The target is a lipocalin-like protein from Sphingobacterium. Its binding site lies mostly on β-strands, where a patch of aliphatic and aromatic side chains is accompanied by charged and polar residues.

Target sequence: MNLYRLIILVFSVLLLSSHAQQNPIHKKWKLVAEEITYFNFDNTRYEESRDRLDSIKNETVLFLPNGSFKSSDGDGSYKIIKDSVHLFLNGSTVSLKYELKNSKLVMERHIKESRFIIRSKLYLE

Starting minibinder, 67 residues: SKGAFARFMEGDPANKVSVAIQNVQYIRRVVENSGALSEEDKEEIFETLRTIKKTLEEVLEMLKAEQ

Folding the sequences together gives this model.
């Protein structure tokens, strides 16, 4: 193997390693908490006494690079579109806003009801 | 029973029942403040709403016990 071929091989491996940099979401996440809050349609808070923050134990989700996920509740698929993640599980489909910072993931969905909006946040680490 | 991720994905029935209870409470307030209804009519509606709320609270308790 001559010097040029070695250099090309090393550079190709380095490029593949850089392009193989995965979205930080591609890891096993522990579910930590779910937060439920309620909003009026003008985005002010609705009946704050109904807010909930529930701790979660022994639940995980693994997002794989191939567009599938594995969780303690079963397996499904996902697709990332801009700042949203679209999840498919057991015939259910949901589109979520997500935020990834400092090895923490927060997934957020909004459910519009007749008189208010329910915000559900799922906190993962 | 389903865990938190599935409930987050598929919808939490306990949350749906809780919303229905809030709607019953809202209807009660609207009826209570009505100037167009007699007190006799209000009492009939309140009794119906009380029965609905009791049923919903029982279902909510059942759902939470399954979690």
């Amino acid at each position: 193997m001559n010097l040029y071929r070695l250099i090309i091989l090393v550079f190709s491996v380095l490029l593949l390693s850089s392009h193989a940099q995965q979205n930080p979401i591609h890891k096993k996440w522990k579910l930590v908490a779910e937060e439920i809050t309620y909003f009026n349609f003008d985005n002010t808070r609705y009946e704050e006494s109904r807010d909930r923050l529930d701790s979660i134990k022994n639940e995980t989700v693994l997002f794989l690079p191939n567009g599938s996920f594995k969780s303690s509740d079963g397996d499904g698929s996902y697709k990332i579109i801009k700042d949203s993640v679209h999840l498919f599980l057991n015939g259910s489909t949901v589109s979520l806003k997500y935020e990834l910072k400092n090895s923490k993931l927060v997934m957020e969905r909004h459910i519009k009801e007749s008189r208010f909006i329910i915000r559900s946040k799922l906190y993962l680490e | 029973s389903k865990g938190a991720f599935a409930r987050f994905m598929e919808g939490d029935p306990a949350n749906k029942v809780s919303v229905a209870i809030q709607n019953v409470q809202y209807i009660r307030r609207v009826v209570e403040n009505s100037g167009a209804l007699s007190e006799e009519d209000k009492e009939e509606i309140f009794e119906t709403l009380r029965t609905i709320k009791k049923t919903l609270e029982e279902v909510l308790e059942m759902l939470k016990a399954e979690q």

The binder's first helix sets F5, F8 and M9 against the hydrophobic patch, while its second helix runs past target R50, R115 and F116. All structures and binding changes here come from computational predictions of each variant's interface, not from measurements. Each variant is compared with the parent sequence, meaning the best design so far.

The first mutation is M9I. Binder M9 lies against target L87, F88, L89 and V94 and makes a backbone hydrogen bond to target R109. The change is predicted to stabilize the complex, and it joins the parent sequence. I9 touches target L87, L89, S92 and V94, although the bond to R109 disappears, as do those from binder F5 and A6 to target D73. A compact, less flexible hydrophobic side chain may settle into this patch at a lower entropic cost.

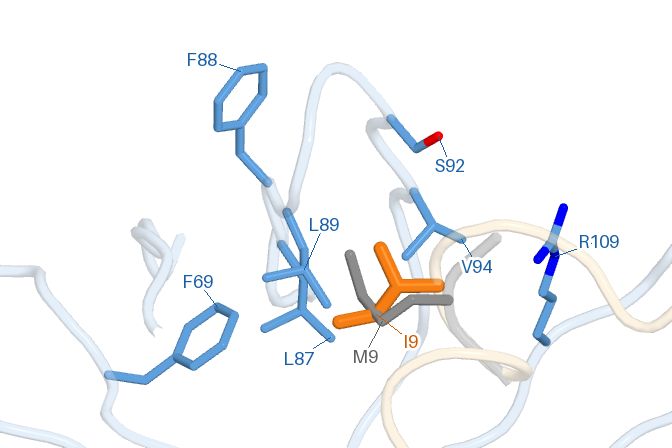
M9I beside target L87, L89, S92 and V94, with the old side chain in gray, the new one in orange and target residues in blue. Throughout, dashed lines are the polar contacts of just the one model drawn; only those that persist from model to model count as bonds in the text.

Y26F removes the hydroxyl from a second-helix tyrosine that rests on target R115. It is predicted to be harmless, but is not kept. The ring still meets R115, suggesting that the hydroxyl matters little, though binder N23 loses its hydrogen bond to that arginine.

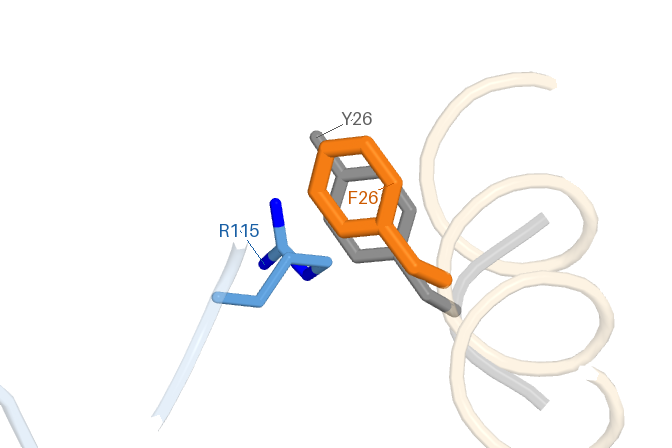
Y26F beside target R115.

In the third helix, K64Q replaces a lysine near the like charge of target R52. Predicted binding stays about the same, and so the parent keeps K64. The glutamine only grazes R52, and any repulsion it relieves is probably weak.

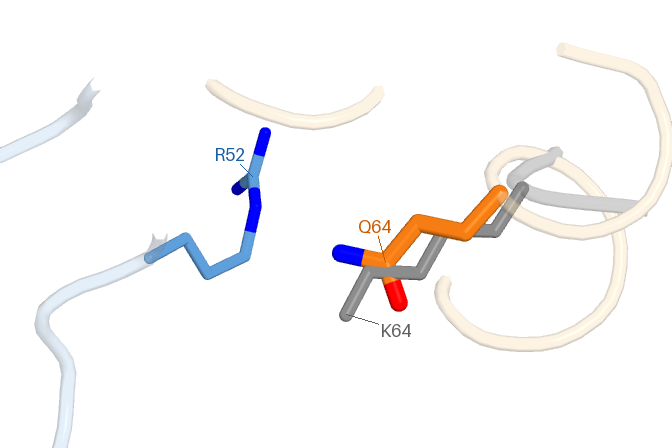
K64Q near target R52.

A4L alters a first-helix alanine that touches target I56 and makes a backbone hydrogen bond to target E59. This variant is predicted to bind far worse. It cannot be placed reliably on the target, so no contacts explain the loss. One possibility is that a branched, nonpolar side chain fits poorly beside the acidic E59.

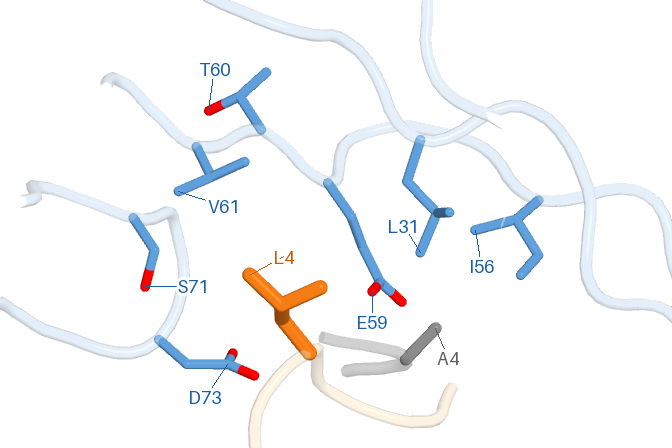
A4L among target L31, I56, E59 and D73.

R29Y replaces a second-helix arginine that, in the parent sequence, forms a salt bridge with target E47. The predicted effect is neutral, and R29 stays. Tyrosine finds no lasting partner on the target, which implies that the salt bridge contributes little.

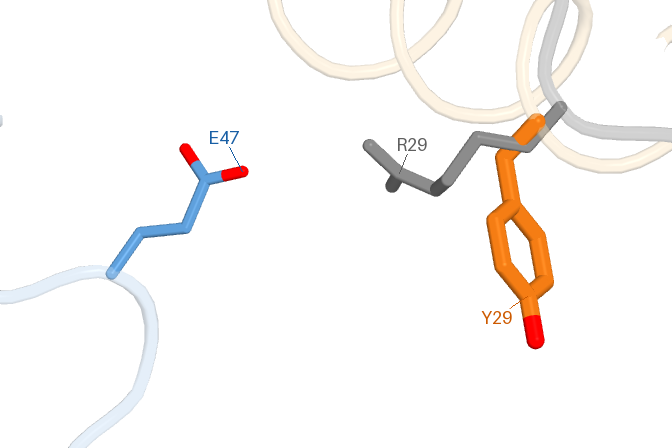
R29Y near target E47.

Binder F5 nestles among target V61, F69, S71, L87, M107 and L122, and F5L exchanges its ring for a smaller aliphatic group. The complex is predicted to be about as stable as before, and F5 is retained. Leucine keeps only V61 of those packing partners, while it and binder A6 gain backbone hydrogen bonds to target D73. A small adjustment of the helix may offset the lost packing.

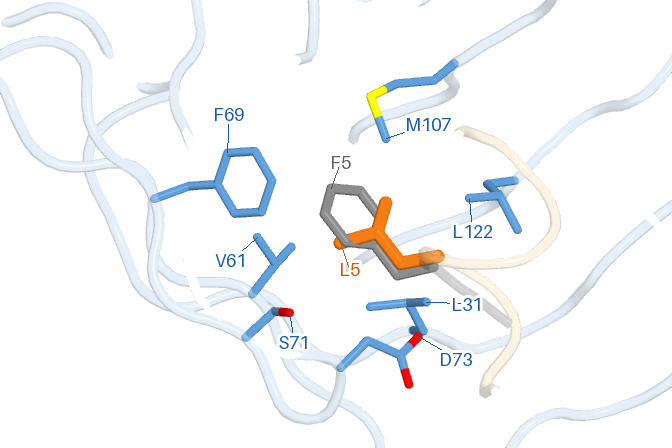
F5L among target V61, F69, D73, M107 and L122.

I9S puts a small polar residue where isoleucine contacts target L87, L89, S92 and V94. The mutation is predicted to destabilize the complex severely. No dependable binding arrangement emerges, plausibly because serine cannot cover this largely nonpolar surface and its hydroxyl is costly to bury.

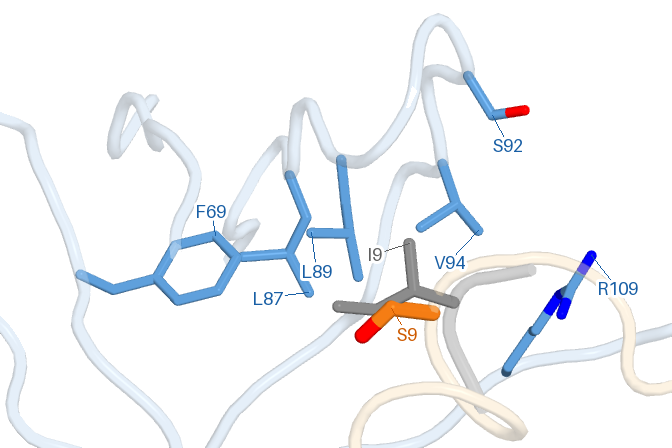
I9S beside target L87, L89, S92 and V94.

R29H again changes the arginine paired with target E47. Binding is predicted to be essentially unaffected, leaving the parent sequence as it is. Histidine makes no persistent target contact, further evidence that this ion pair is dispensable.

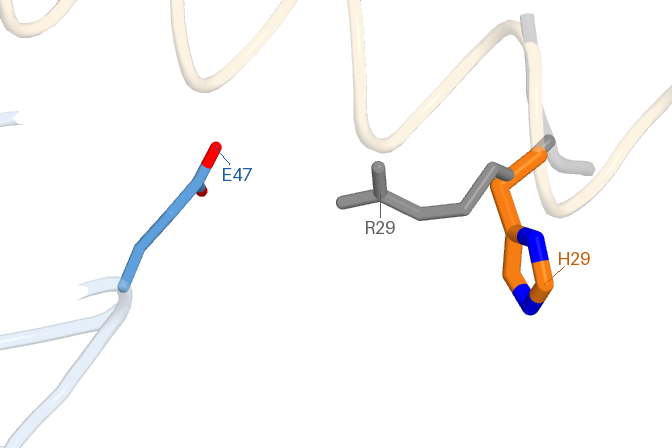
R29H near target E47.

A4S adds a hydroxyl to the alanine beside target I56 and E59. It is predicted to be harmless and is not carried forward. Serine preserves both contacts and adds a hydrogen bond to E59, while binder F5 and A6 regain backbone bonds to target D73. New hydrogen bonds replace bonds to water, which may be why they bring no net gain.

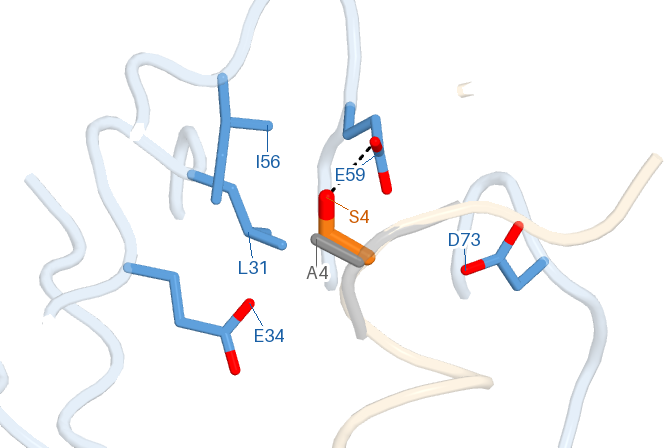
A4S beside target I56, E59 and D73.

At the same position, A4I places a β-branched side chain next to target I56 and E59. The prediction is that it is very harmful. Isoleucine touches both residues and keeps the backbone hydrogen bond, so the contacts do not account for the result. As with leucine, branched nonpolar bulk may strain the fit or shield E59 from water without offering a polar partner.

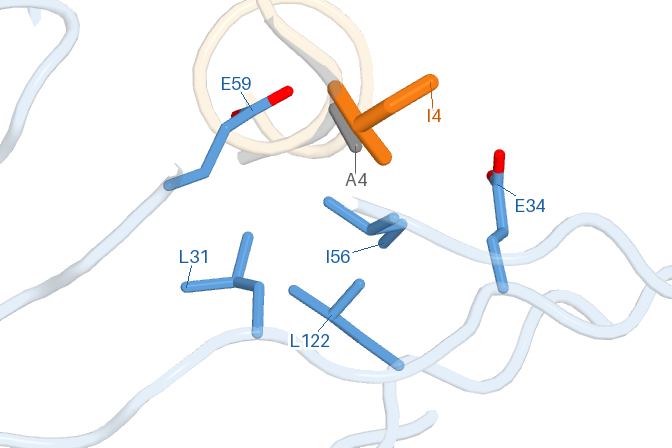
A4I beside target E34, I56 and E59.

A4R swaps that alanine, with its contacts to target I56 and E59, for a long, positively charged residue. The variant is predicted to bind about as well as the parent, which keeps A4. Arginine maintains those contacts and forms salt bridges with target E34 and D54. Size alone therefore seems not to be the obstacle, since a flexible chain with a charged tip can reach suitable partners.

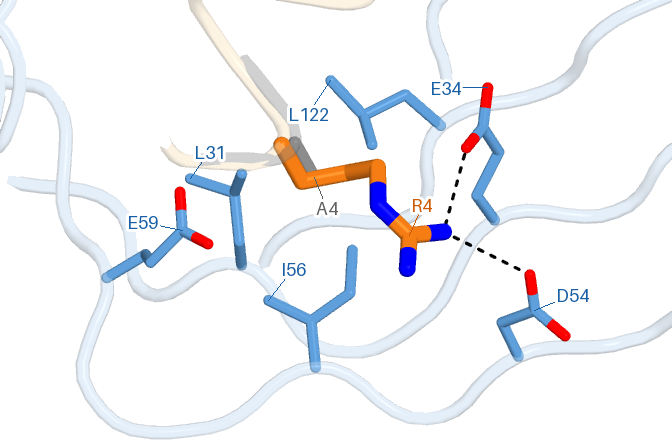
A4R among target E34, D54, I56 and E59.

With A4N, an amide takes the alanine's place by target I56 and E59. Predicted stability hardly moves, and the parent sequence stands. Asparagine lies against both residues and adds a hydrogen bond to E59. It is similar in shape to leucine, so the contrast suggests that polarity makes extra bulk acceptable here.

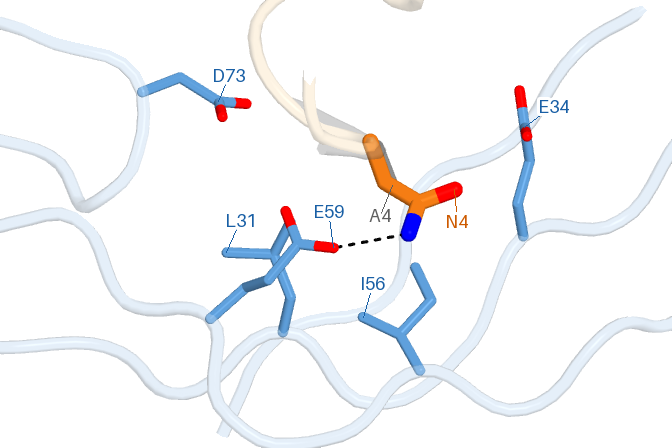
A4N beside target I56, E59 and D73.

F5D introduces a negative charge where the binder's ring meets target V61, F69, L87 and their neighbors. It is predicted to be strongly destabilizing. The binder's placement becomes uncertain, and the likely cause is the cost of losing hydrophobic packing while burying a carboxylate.

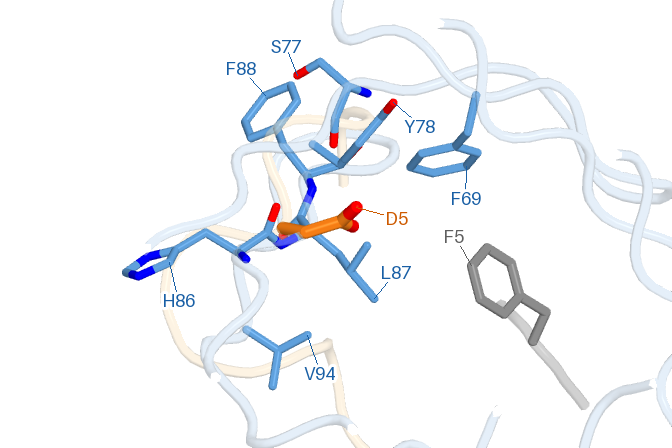
F5D overlaid on the earlier design's pose, with target F69, L87, F88 and V94.

F5Y keeps the ring that contacts target V61, F69, M107 and L122, but adds a hydroxyl. Much worse binding is predicted. There is no trustworthy structure to interpret, but the pocket may lack either room or a hydrogen-bonding partner for the hydroxyl. Of the residues tried here, only the fully nonpolar ones are tolerated.

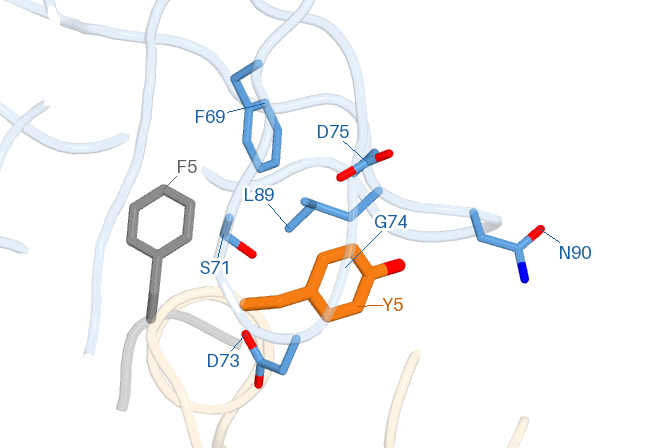
F5Y with target F69, S71, D73 and L89.

R29I trades the arginine that pairs with target E47 for an aliphatic residue. This is predicted to make no appreciable difference and is not adopted. Like tyrosine and histidine, isoleucine has no consistent contact with the target, so the position appears peripheral.

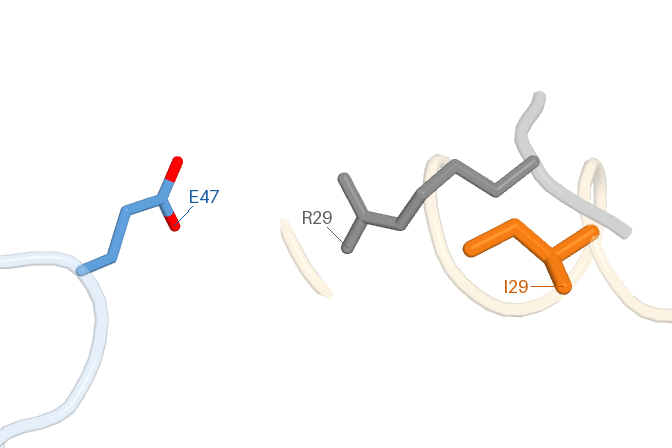
R29I near target E47.

Q22A shortens a second-helix glutamine that leans on target R50 and F116 and makes a backbone hydrogen bond to target R115. The mutation is predicted to be helpful, and the variant becomes the parent sequence. Alanine sits against target R115 and F116, while binder N15 gains contact with target I118 and binder S18 with target Y38. Removing the polar amide may let the helix seat better on this partly aromatic surface.

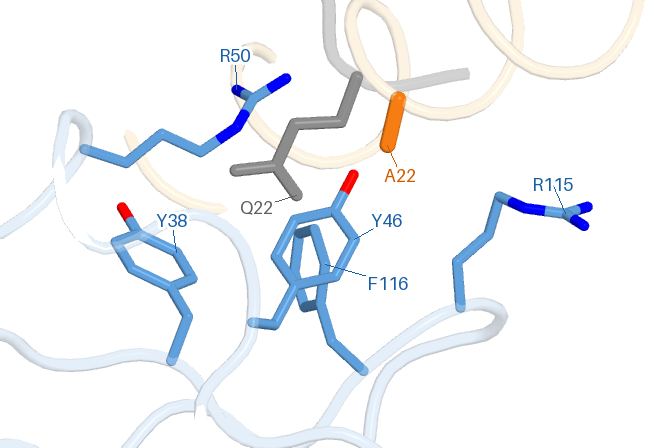
Q22A among target Y38, R50, R115 and F116.

A22M lengthens the alanine now touching target R115 and F116. It is predicted to stabilize the complex further and is kept. Methionine reaches target Y38, Y46, R50 and F116, and binder N15 gains packing with target I36 and a hydrogen bond to target R52. A flexible, nonpolar chain probably fills the space among the aromatic rings, which suggests that glutamine's drawback is its polarity more than its length.

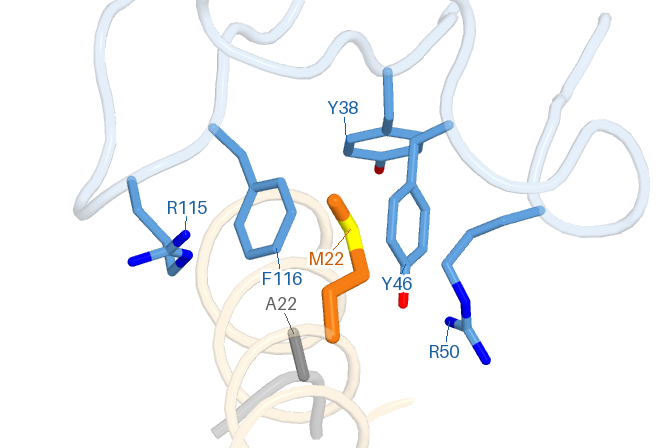
A22M among target Y38, Y46, R50 and F116.

The best design overall is M9I/Q22M relative to the start. It is predicted to bind far better than the starting minibinder, and its interface is modelled with confidence.

Final sequence: SKGAFARFIEGDPANKVSVAIMNVQYIRRVVENSGALSEEDKEEIFETLRTIKKTLEEVLEMLKAEQ

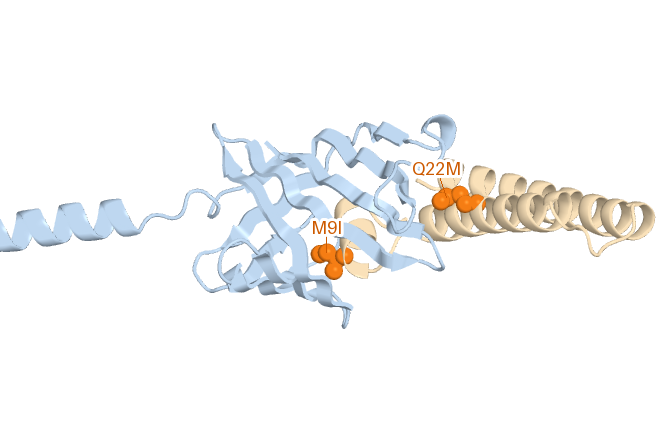
The final complex, with the target in pale blue, the binder in pale orange and the changed side chains, I9 and M22, as orange spheres.

For this target, the predictions favor a binder with two hydrophobic footholds. On the first helix, F5, F8 and I9 cover the target's nonpolar strands. Position 5 suits phenylalanine or leucine, and position 9 prefers isoleucine to methionine. F8 lies against target L96, M107 and L122, but its importance is inferred from contacts alone. On the second helix, position 22 does best with methionine, which reaches target Y38, Y46 and F116.

The predictions argue against aspartate or tyrosine at binder position 5, serine at position 9, and leucine or isoleucine at position 4. That last position borders acidic target residues and accepts alanine or a polar side chain able to pair with them. The mutations tried at binder positions 26, 29 and 64 change predicted binding little, so well-fitted nonpolar packing appears to count for more here than added hydrogen bonds or peripheral charges.